# Minibinder design review: putative PhlF repressor

The target is putative PhlF, a TetR-family transcriptional repressor of 2,4-DAPG biosynthesis from Actinomycetes.

Target sequence: MDAGTADDPGPERPRRGRRRSEGSRDAILQAAAELVIEHGYAAVSIEKIAQRAGVGKQTIYRWWPSKGDVLMEALARKADVHITLPDEGSWAADLRHLLDDSFALAREPQLGELLRALMVEAQLDPAFGTRFRAEFLERRRAALATLVERARQRGDLPAALTAGFAADVVFGVLWYRLLAIPQPFDHHLTEHLVALLTAGA

Starting binder sequence: MDVDDMHAAYKQVAREVVPEDHAEVIALFKEQIGDYDDFLEDNPGASQEEQDAETLEAIGKLRALKVELLARRAAQ

A model of the two together, with the target as the first chain:
């Protein structure tokens, strides 16, 4: 169909299928999110996502190199909607808000399962692991770092606290409870972390 | 043979090259998927033999890229 075109030595060029890809991309992510919520991580496959979205498997692979990548982007979109960046006038209030939102997401049984599964996948698949760290984990750390910087400028950040250490404590506790020793993501956890990370402010 | 076989080849290549080379492997994989998708659209009556030939060609390109990338790193 691409009549008369000589080989073009330039960068990769869109083709007919690619001009329809934005709508298909959103449909695929929606299908993946629905399947995880309905059936849990173990039941989701590229084949089932393709069937639900009404596309071929090759359409999915045009955008995502693996099932993990599809599910990571679907989870990241949900996290972006549910975990907003607060600006409530104090370090303690901002931290509490961020923790409450993050833990509410982790408490959802199917999404907690997905978080665990993606982290396990990241350890077993180095290519996915690199992307998971860069595209999901680092974005969550960056959100916390923004709150820390605001508190530093306001003057209500504990003197010894760095953005890196705050992130290590917050996300270290989150991942420890998801992966190693399951315990609830409840209000008591939020208040203990706030107490620890505001001490000396 | 289909895109699942191409994906398996991609995964094997990605396991064998350094993380710094993964972007190049992913770019080729996506290019091969796009070319295969174009082939299917342009040839709706393609036989299984014709589809397999396209898949084998794509797999060969992924494996050739692996060899090139490994040689590149060995020369550093």
């Amino acid at each position: 169909m691409d009549a008369g075109t000589a080989d073009d030595p330039g960068p990769e060029r869109p083709r007919r299928g690619r001009r329809r890809s934005e709508g298909s991309r959103d449909a695929i992510l929606q299908a993946a999110a629905e399947l995880v919520i309905e059936h849990g991580y173990a039941a989701v496959s590229i084949e089932k996502i393709a069937q639900r979205a009404g596309v071929g498997k090759q359409t999915i692979y045009r955008w995502w190199p693996s099932k993990g990548d599809v599910l990571m982007e679907a989870l990241a979109r949900k996290a972006d909607v549910h975990i907003t960046l607060p600006d409530e006038g104090s370090w303690a209030a901002d931290l509490r808000h961020l923790l409450d939102d993050s833990f509410a997401l982790a408490r959802e049984p199917q999404l907690g399962e997905l978080l665990r599964a993606l982290m396990v996948e990241a350890q077993l698949d180095p290519a996915f692991g690199t992307r998971f760290r860069a595209e999901f984990l680092e974005r969550r750390r960056a959100a916390l770092a923004t709150l820390v910087e605001r508190a530093r400028q306001r003057g209500d950040l504990p003197a010894a606290l760095t953005a890196g250490f705050a992130a290590d404590v917050v996300f270290g506790v989150l991942w420890y409870r998801l992966l190693a020793i399951p315990q609830p993501f409840d209000h008591h956890l939020t208040e203990h972390l706030v107490a620890l990370l505001t001490a000396g402010a | 043979m289909d895109v699942d076989d191409m994906h398996a080849a991609y995964k094997q290549v990605a396991r064998e090259v350094v993380p710094e080379d993964h972007a190049e492997v992913i770019a080729l994989f996506k290019e091969q998927i796009g070319d295969y998708d174009d082939f299917l659209e342009d040839n709706p009556g393609a036989s299984q033999e014709e589809q397999d030939a396209e898949t084998l060609e794509a797999i060969g390109k992924l494996r050739a890229l692996k060899v090139e990338l490994l040689a590149r790193r060995a020369a550093q």

None of these binders has been made or tested; all structures and binding effects are predictions.

## Contacts around target K57 to P65

The predicted effect of the binder change D37Q is essentially null. On helix 2, D37 touches and hydrogen-bonds to target Q58 and forms a salt bridge with target R62. Glutamine stays against Q58 and hydrogen-bonds to target T59 and R62, so neutral polar contacts seem able to replace the charge pair. The template, meaning the best design so far, remains the starting sequence.

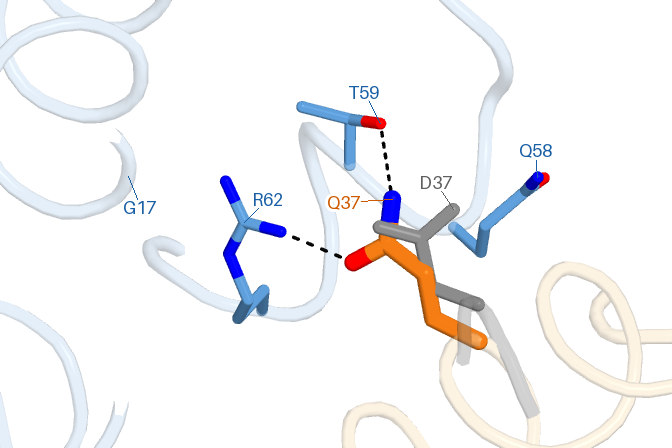
D37Q, with the old side chain gray, the new one orange, and target Q58, T59 and R62 blue. Dashes in these pictures mark polar contacts in a single prediction; some don't hold up in repeat predictions, and the text doesn't count them.

The H7I mutant is predicted to underperform the template. On helix 1, H7 rests against target Y61 and hydrogen-bonds to the backbone of target P65. Isoleucine keeps the Y61 contact, but its side chain cannot hydrogen-bond, which may account for the loss. H7 stays.

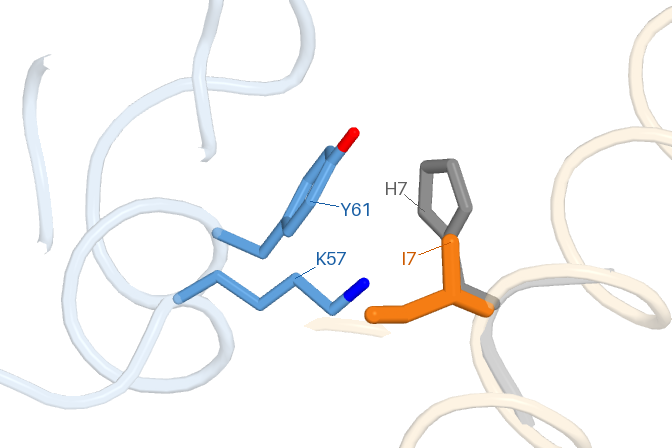
H7I beside target K57 and Y61, with the old binder laid onto the new pose.

By the model's reckoning, D37E binds about as well as the template. The longer acid keeps the salt bridge to target R62 and the contact with target Q58, while its hydrogen bond moves to target T59. This looks like an even exchange, and D37 is retained.

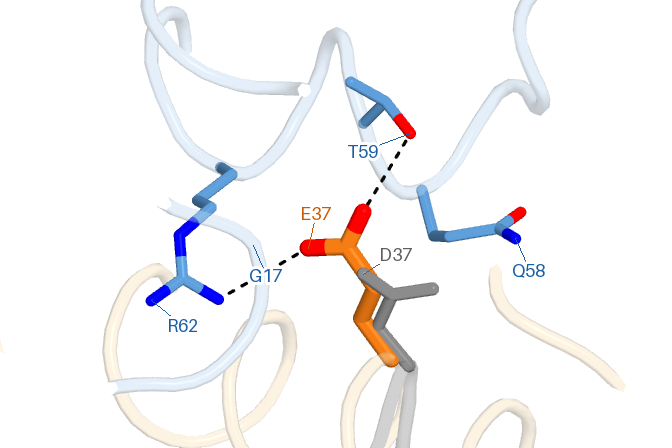
D37E with target Q58, T59 and R62.

With D4E in place, predicted binding stays level. On helix 1, either acid lies against target K57 and pairs with its charge. Glutamate also reaches target Y61, adding packing and a hydrogen bond, but the cost of ordering a more flexible side chain may offset these. The template keeps D4.

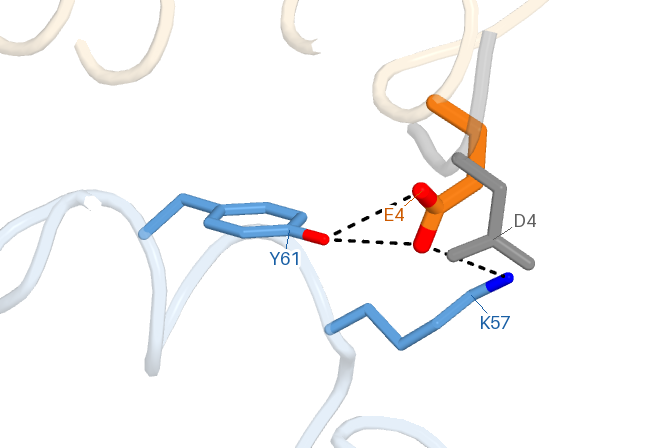
D4E with target K57 and Y61.

The computed effect of K30W is unfavorable. On helix 2, K30 lies against target W63 and hydrogen-bonds to its backbone. Tryptophan instead bonds to the backbone of target Y61 and leans on target R62 and P65, while binder F29 loses its contact with P65. The large ring may compete with its neighbor for space, and it is not adopted.

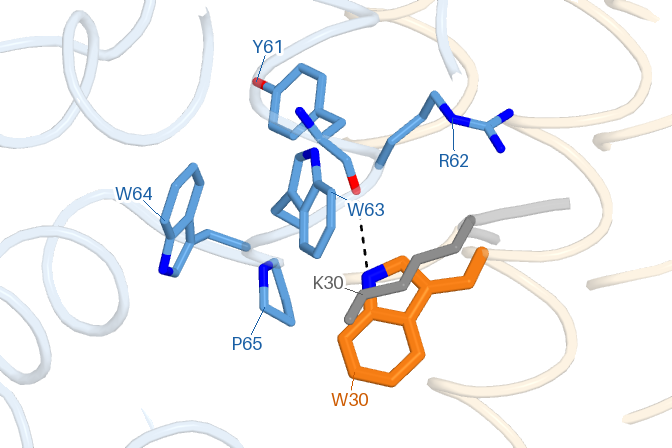
K30W beside the target stretch from Y61 to P65.

## The target patch from L124 to T130

The H22Y mutant is predicted to outperform the template. On helix 2, histidine touches target P126 and A127. Tyrosine keeps both contacts and extends to target T130, so the gain plausibly comes from covering more of this target helix. Y22 enters the template.

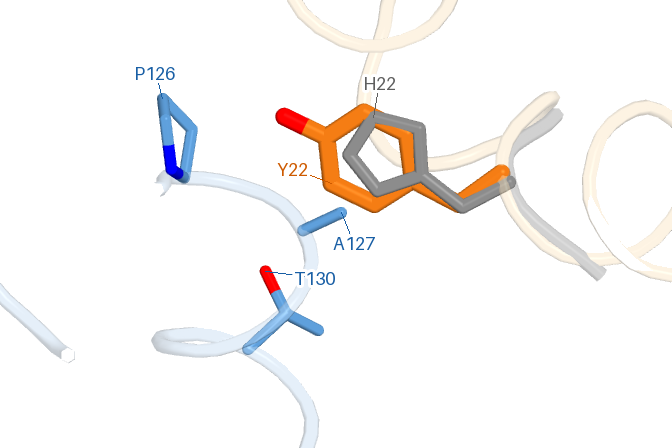
H22Y with target P126, A127 and T130.

In the model, R15S is about as good a binder as the new template. On helix 1, the binder's R15 hydrogen-bonds to the backbone of target L124, whereas serine makes no lasting target contact. That bond apparently contributes little. The template is unchanged.

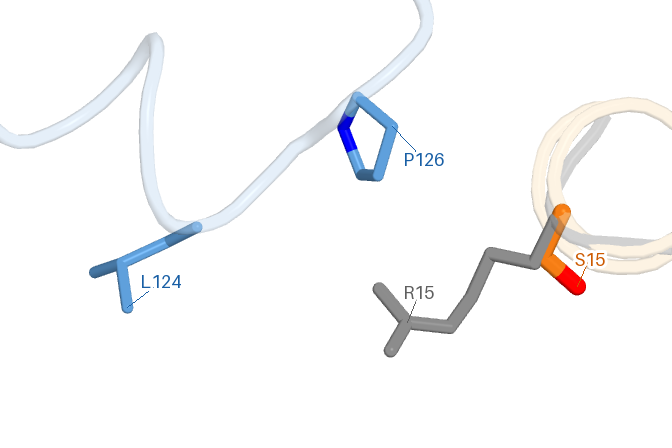
R15S near target L124 and P126.

## Positions facing target K57, Y61 and P65

With H7W in place, predicted binding falls sharply. Like histidine, tryptophan contacts target Y61 and bonds to the backbone of target P65. Elsewhere, binder D4 gains a hydrogen bond to Y61, and binder Y22 loses target T130. These small differences do not readily explain so large a drop. H7 is retained.

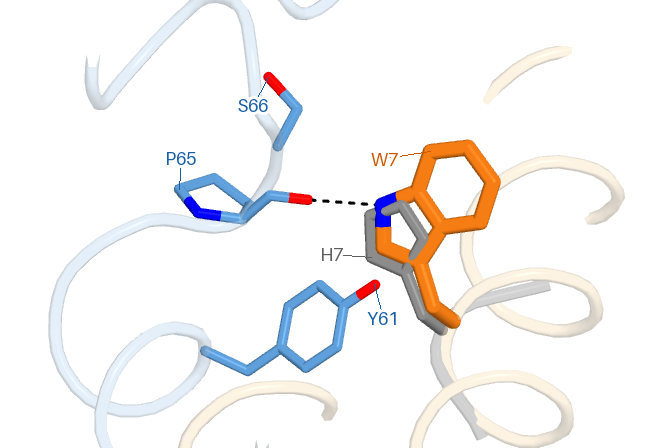
H7W with target Y61, P65 and S66.

K30Y has an unfavorable predicted effect. In this template, lysine touches target R62 and bonds to the backbone of target W63. Tyrosine keeps both interactions and adds packing against target W63 and P65. Binder D4 gains a hydrogen bond to target Y61, but binder K11 loses its salt bridge to target D125. Both aromatics tried at position 30 cost a contact elsewhere, suggesting that bulk here disturbs the wider fit. K30 stays.

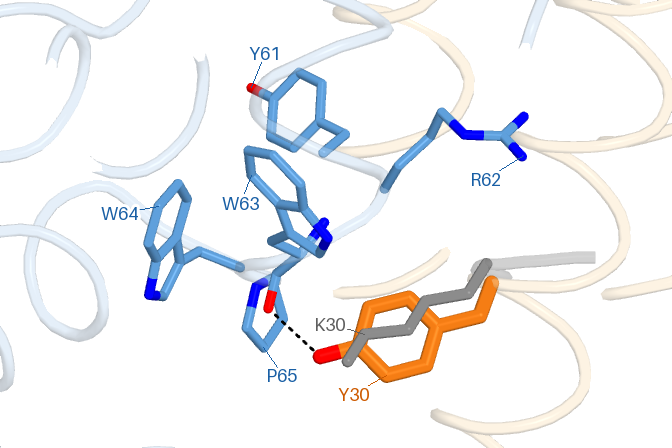
K30Y with target R62, W63 and P65.

The D4P mutant is predicted to underperform the template by a wide margin. Aspartate pairs with target K57, but the mutant cannot be placed reliably, so its contacts are unknown. Proline removes the charge and the backbone amide hydrogen, and may both forfeit the salt bridge and distort helix 1. The change is dropped.

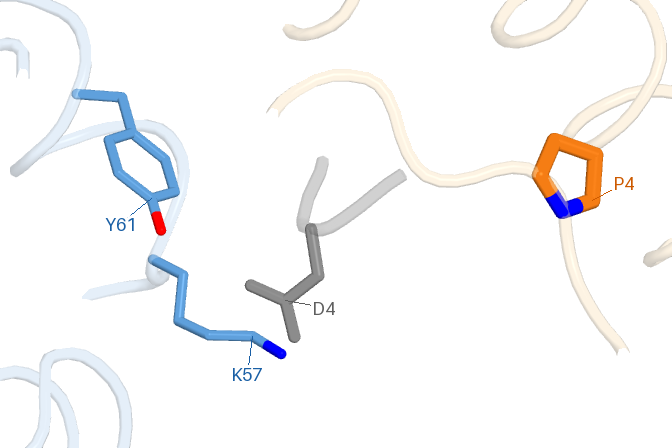
D4P near target K57 and Y61, with the mutant laid onto the earlier design's pose.

By the model's reckoning, I26F with I33E makes a far weaker binder. On helix 2, I26 touches target P65, and I33 lies against target Q58, Y61 and R62. The double mutant has no dependable pose. Crowding at 26 or a partly buried charge at 33 could be responsible, but the two cannot be separated. Neither is kept.

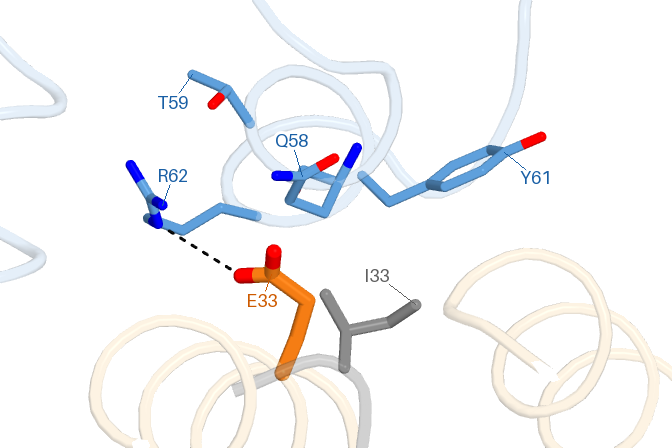
I33E with target Q58, T59, Y61 and R62.

With H7W and I26Y together, predicted binding falls steeply. Binder W7 touches target Y61, P65 and S66 but lacks histidine's bond to the P65 backbone. Binder Y26 keeps isoleucine's P65 contact, and also touches target W64 and bonds to its backbone. The binder shifts, its K30 losing the bond to target W63 as its D4 gains one to target Y61. H7W alone is already very costly on this template, so the part played by I26Y is unclear. Both are dropped.

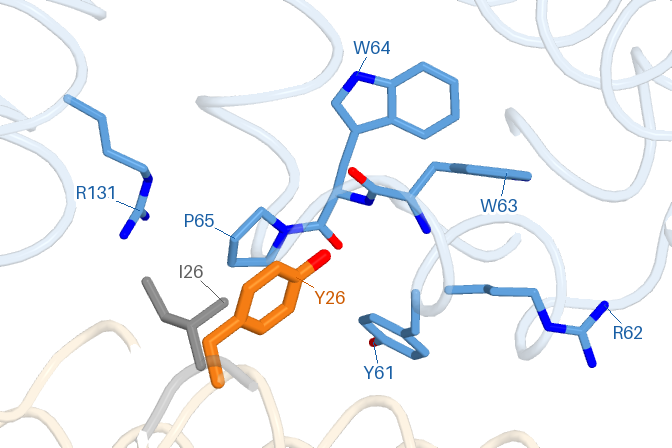
I26Y with target W63, W64, P65 and R131.

## Helix 2 and the target's N-terminal region

The predicted effect of I26A with E41W is favorable. Alanine only grazes target P65, where isoleucine sits against it. Further along helix 2, E41 has no persistent target contact in this template, whereas tryptophan lies against target P14 and R16. Proline rings and arginine side chains both offer good surfaces for an aromatic ring, though the smaller residue at 26 could also be responsible. Both changes enter the template.

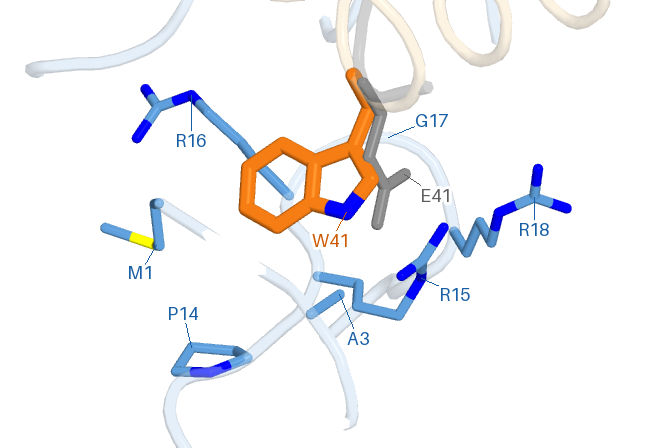
E41W near target P14 and R16, with the old binder laid onto the new pose.

The D38W mutant is computed to fall far short of the template. On helix 2, D38 forms a salt bridge with target R62, while tryptophan merely brushes target R13 and P14. Binder D4 gains a hydrogen bond to target Y61, and binder D42 a salt bridge to R13. Trading the R62 charge pair for a poorly packed ring is a likely cause of the loss, and D38 stays.

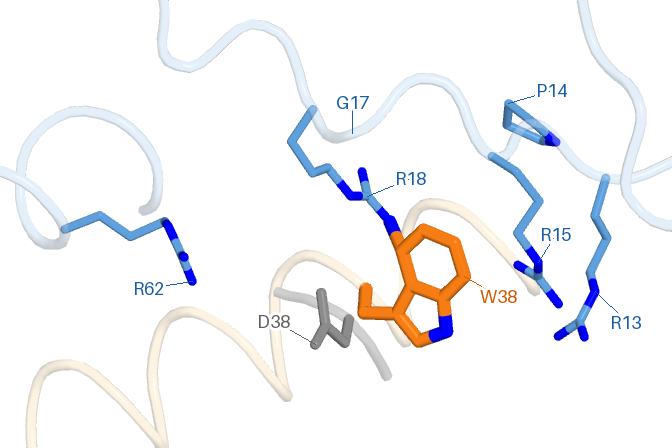
D38W with target R13, P14 and R62.

## The target helix from K57 to R62

With D4E placed in the current template, predicted binding again stays level. Glutamate keeps the salt bridge to target K57 and adds packing and a hydrogen bond to target Y61. Binder R15 gains a bond to the backbone of target L124, while binder W41 loses target R16. The extra reach brings no evident benefit, so D4 remains.

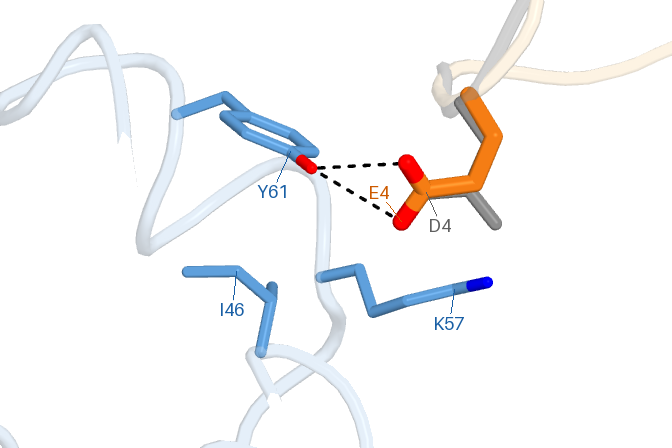
D4E with target I46, K57 and Y61.

I33A has a strongly favorable predicted effect. Isoleucine touches target Q58, Y61 and R62, and alanine only Y61. Its neighbors, however, gain contacts: binder K30 meets target W64, binder Y36 meets target Q58, and binder D37 hydrogen-bonds to target T59. Binder D2 loses a salt bridge to target K57. The small, helix-favoring side chain may let helix 2 settle more closely against the target. A33 joins the template.

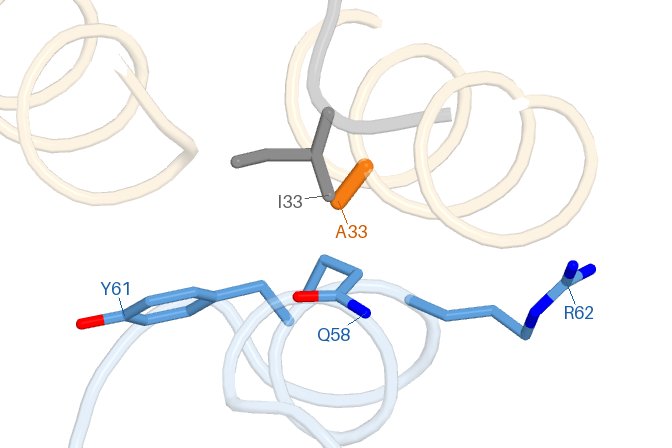
I33A with target Q58, Y61 and R62.

The mutant combining H7W and W41D is predicted to perform like the template. Binder W7 preserves histidine's contact with target Y61 and its bond to the backbone of target P65. Binder D41 exchanges packing against target R16 for a salt bridge to target R20. The earlier H7W penalty is not apparent, and the contacts do not reveal whether the altered template accommodates the ring or D41 compensates. Neither change is kept.

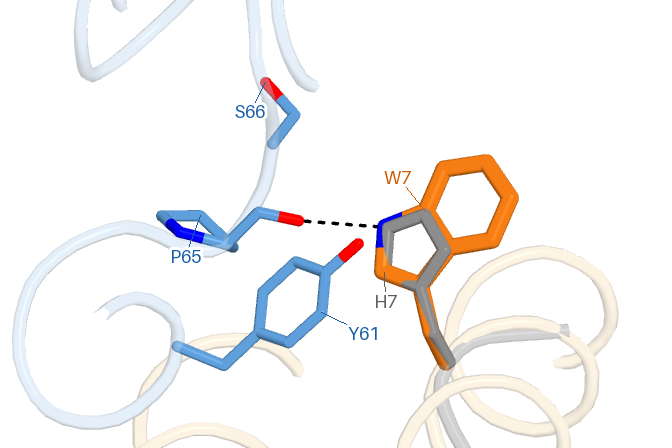
H7W beside target Y61, P65 and S66.

By the model's reckoning, D37E again matches the template. D37 now forms salt bridges with target R20 and R62, and touches and hydrogen-bonds to target Q58 and T59. Glutamate gives up the R20 bridge and the Q58 hydrogen bond but keeps the rest. Binder D2 regains target K57, while the backbone of binder G34 loses its bond to R62. The site appears tolerant of such exchanges, and D37 stays.

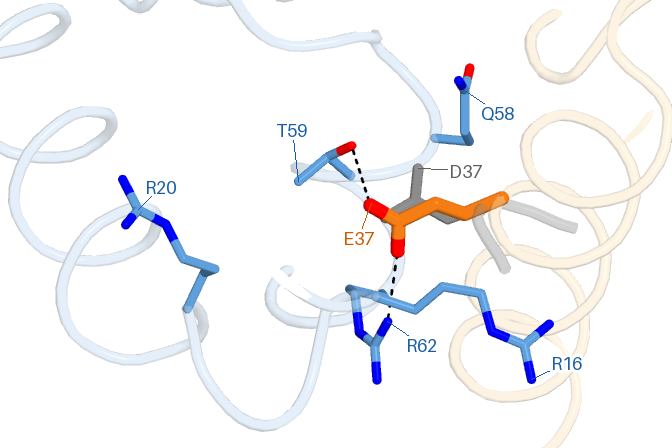
D37E with target R20, Q58, T59 and R62.

## The whole interface

The best design carries H22Y, I26A, I33A and E41W. It is predicted to bind far better than the start, and its interface is modelled with confidence.

Final binder sequence: MDVDDMHAAYKQVAREVVPEDYAEVAALFKEQAGDYDDFLWDNPGASQEEQDAETLEAIGKLRALKVELLARRAAQ

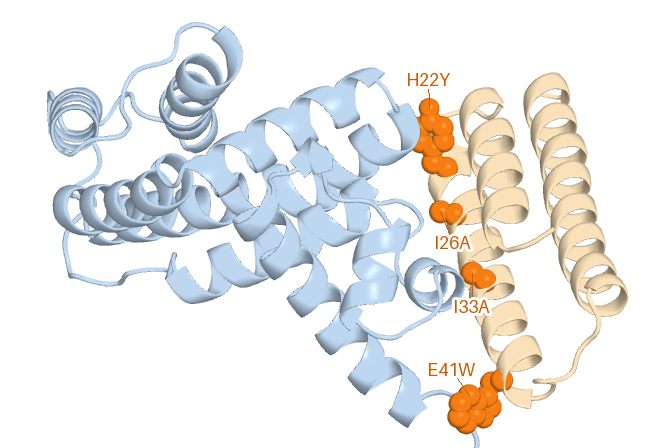
The final complex, with the target pale blue, the binder pale orange, and side chains that differ from the start as orange spheres.

The predictions favor a binder that covers target Y61 and P65, here using V3, H7 and Y10 of helix 1 and F29 and A33 of helix 2. They prefer small alanine to isoleucine at binder position 33, and tyrosine to histidine at 22, where it spans target P126, A127 and T130. Alanine at binder 26 and tryptophan at 41 are supported only as a pair.

Acids suit the target's basic residues: aspartate or glutamate at binder 4 for target K57, and aspartate at binder 38 for target R62. Binder 37 accepts aspartate, glutamate or glutamine. Histidine is the safest choice at binder 7, since isoleucine lowers predicted binding and tryptophan is tolerated only alongside W41D in the final template. The predictions argue against proline at binder 4, tryptophan or tyrosine in place of K30, tryptophan at 38, and the pairs I26F with I33E and H7W with I26Y.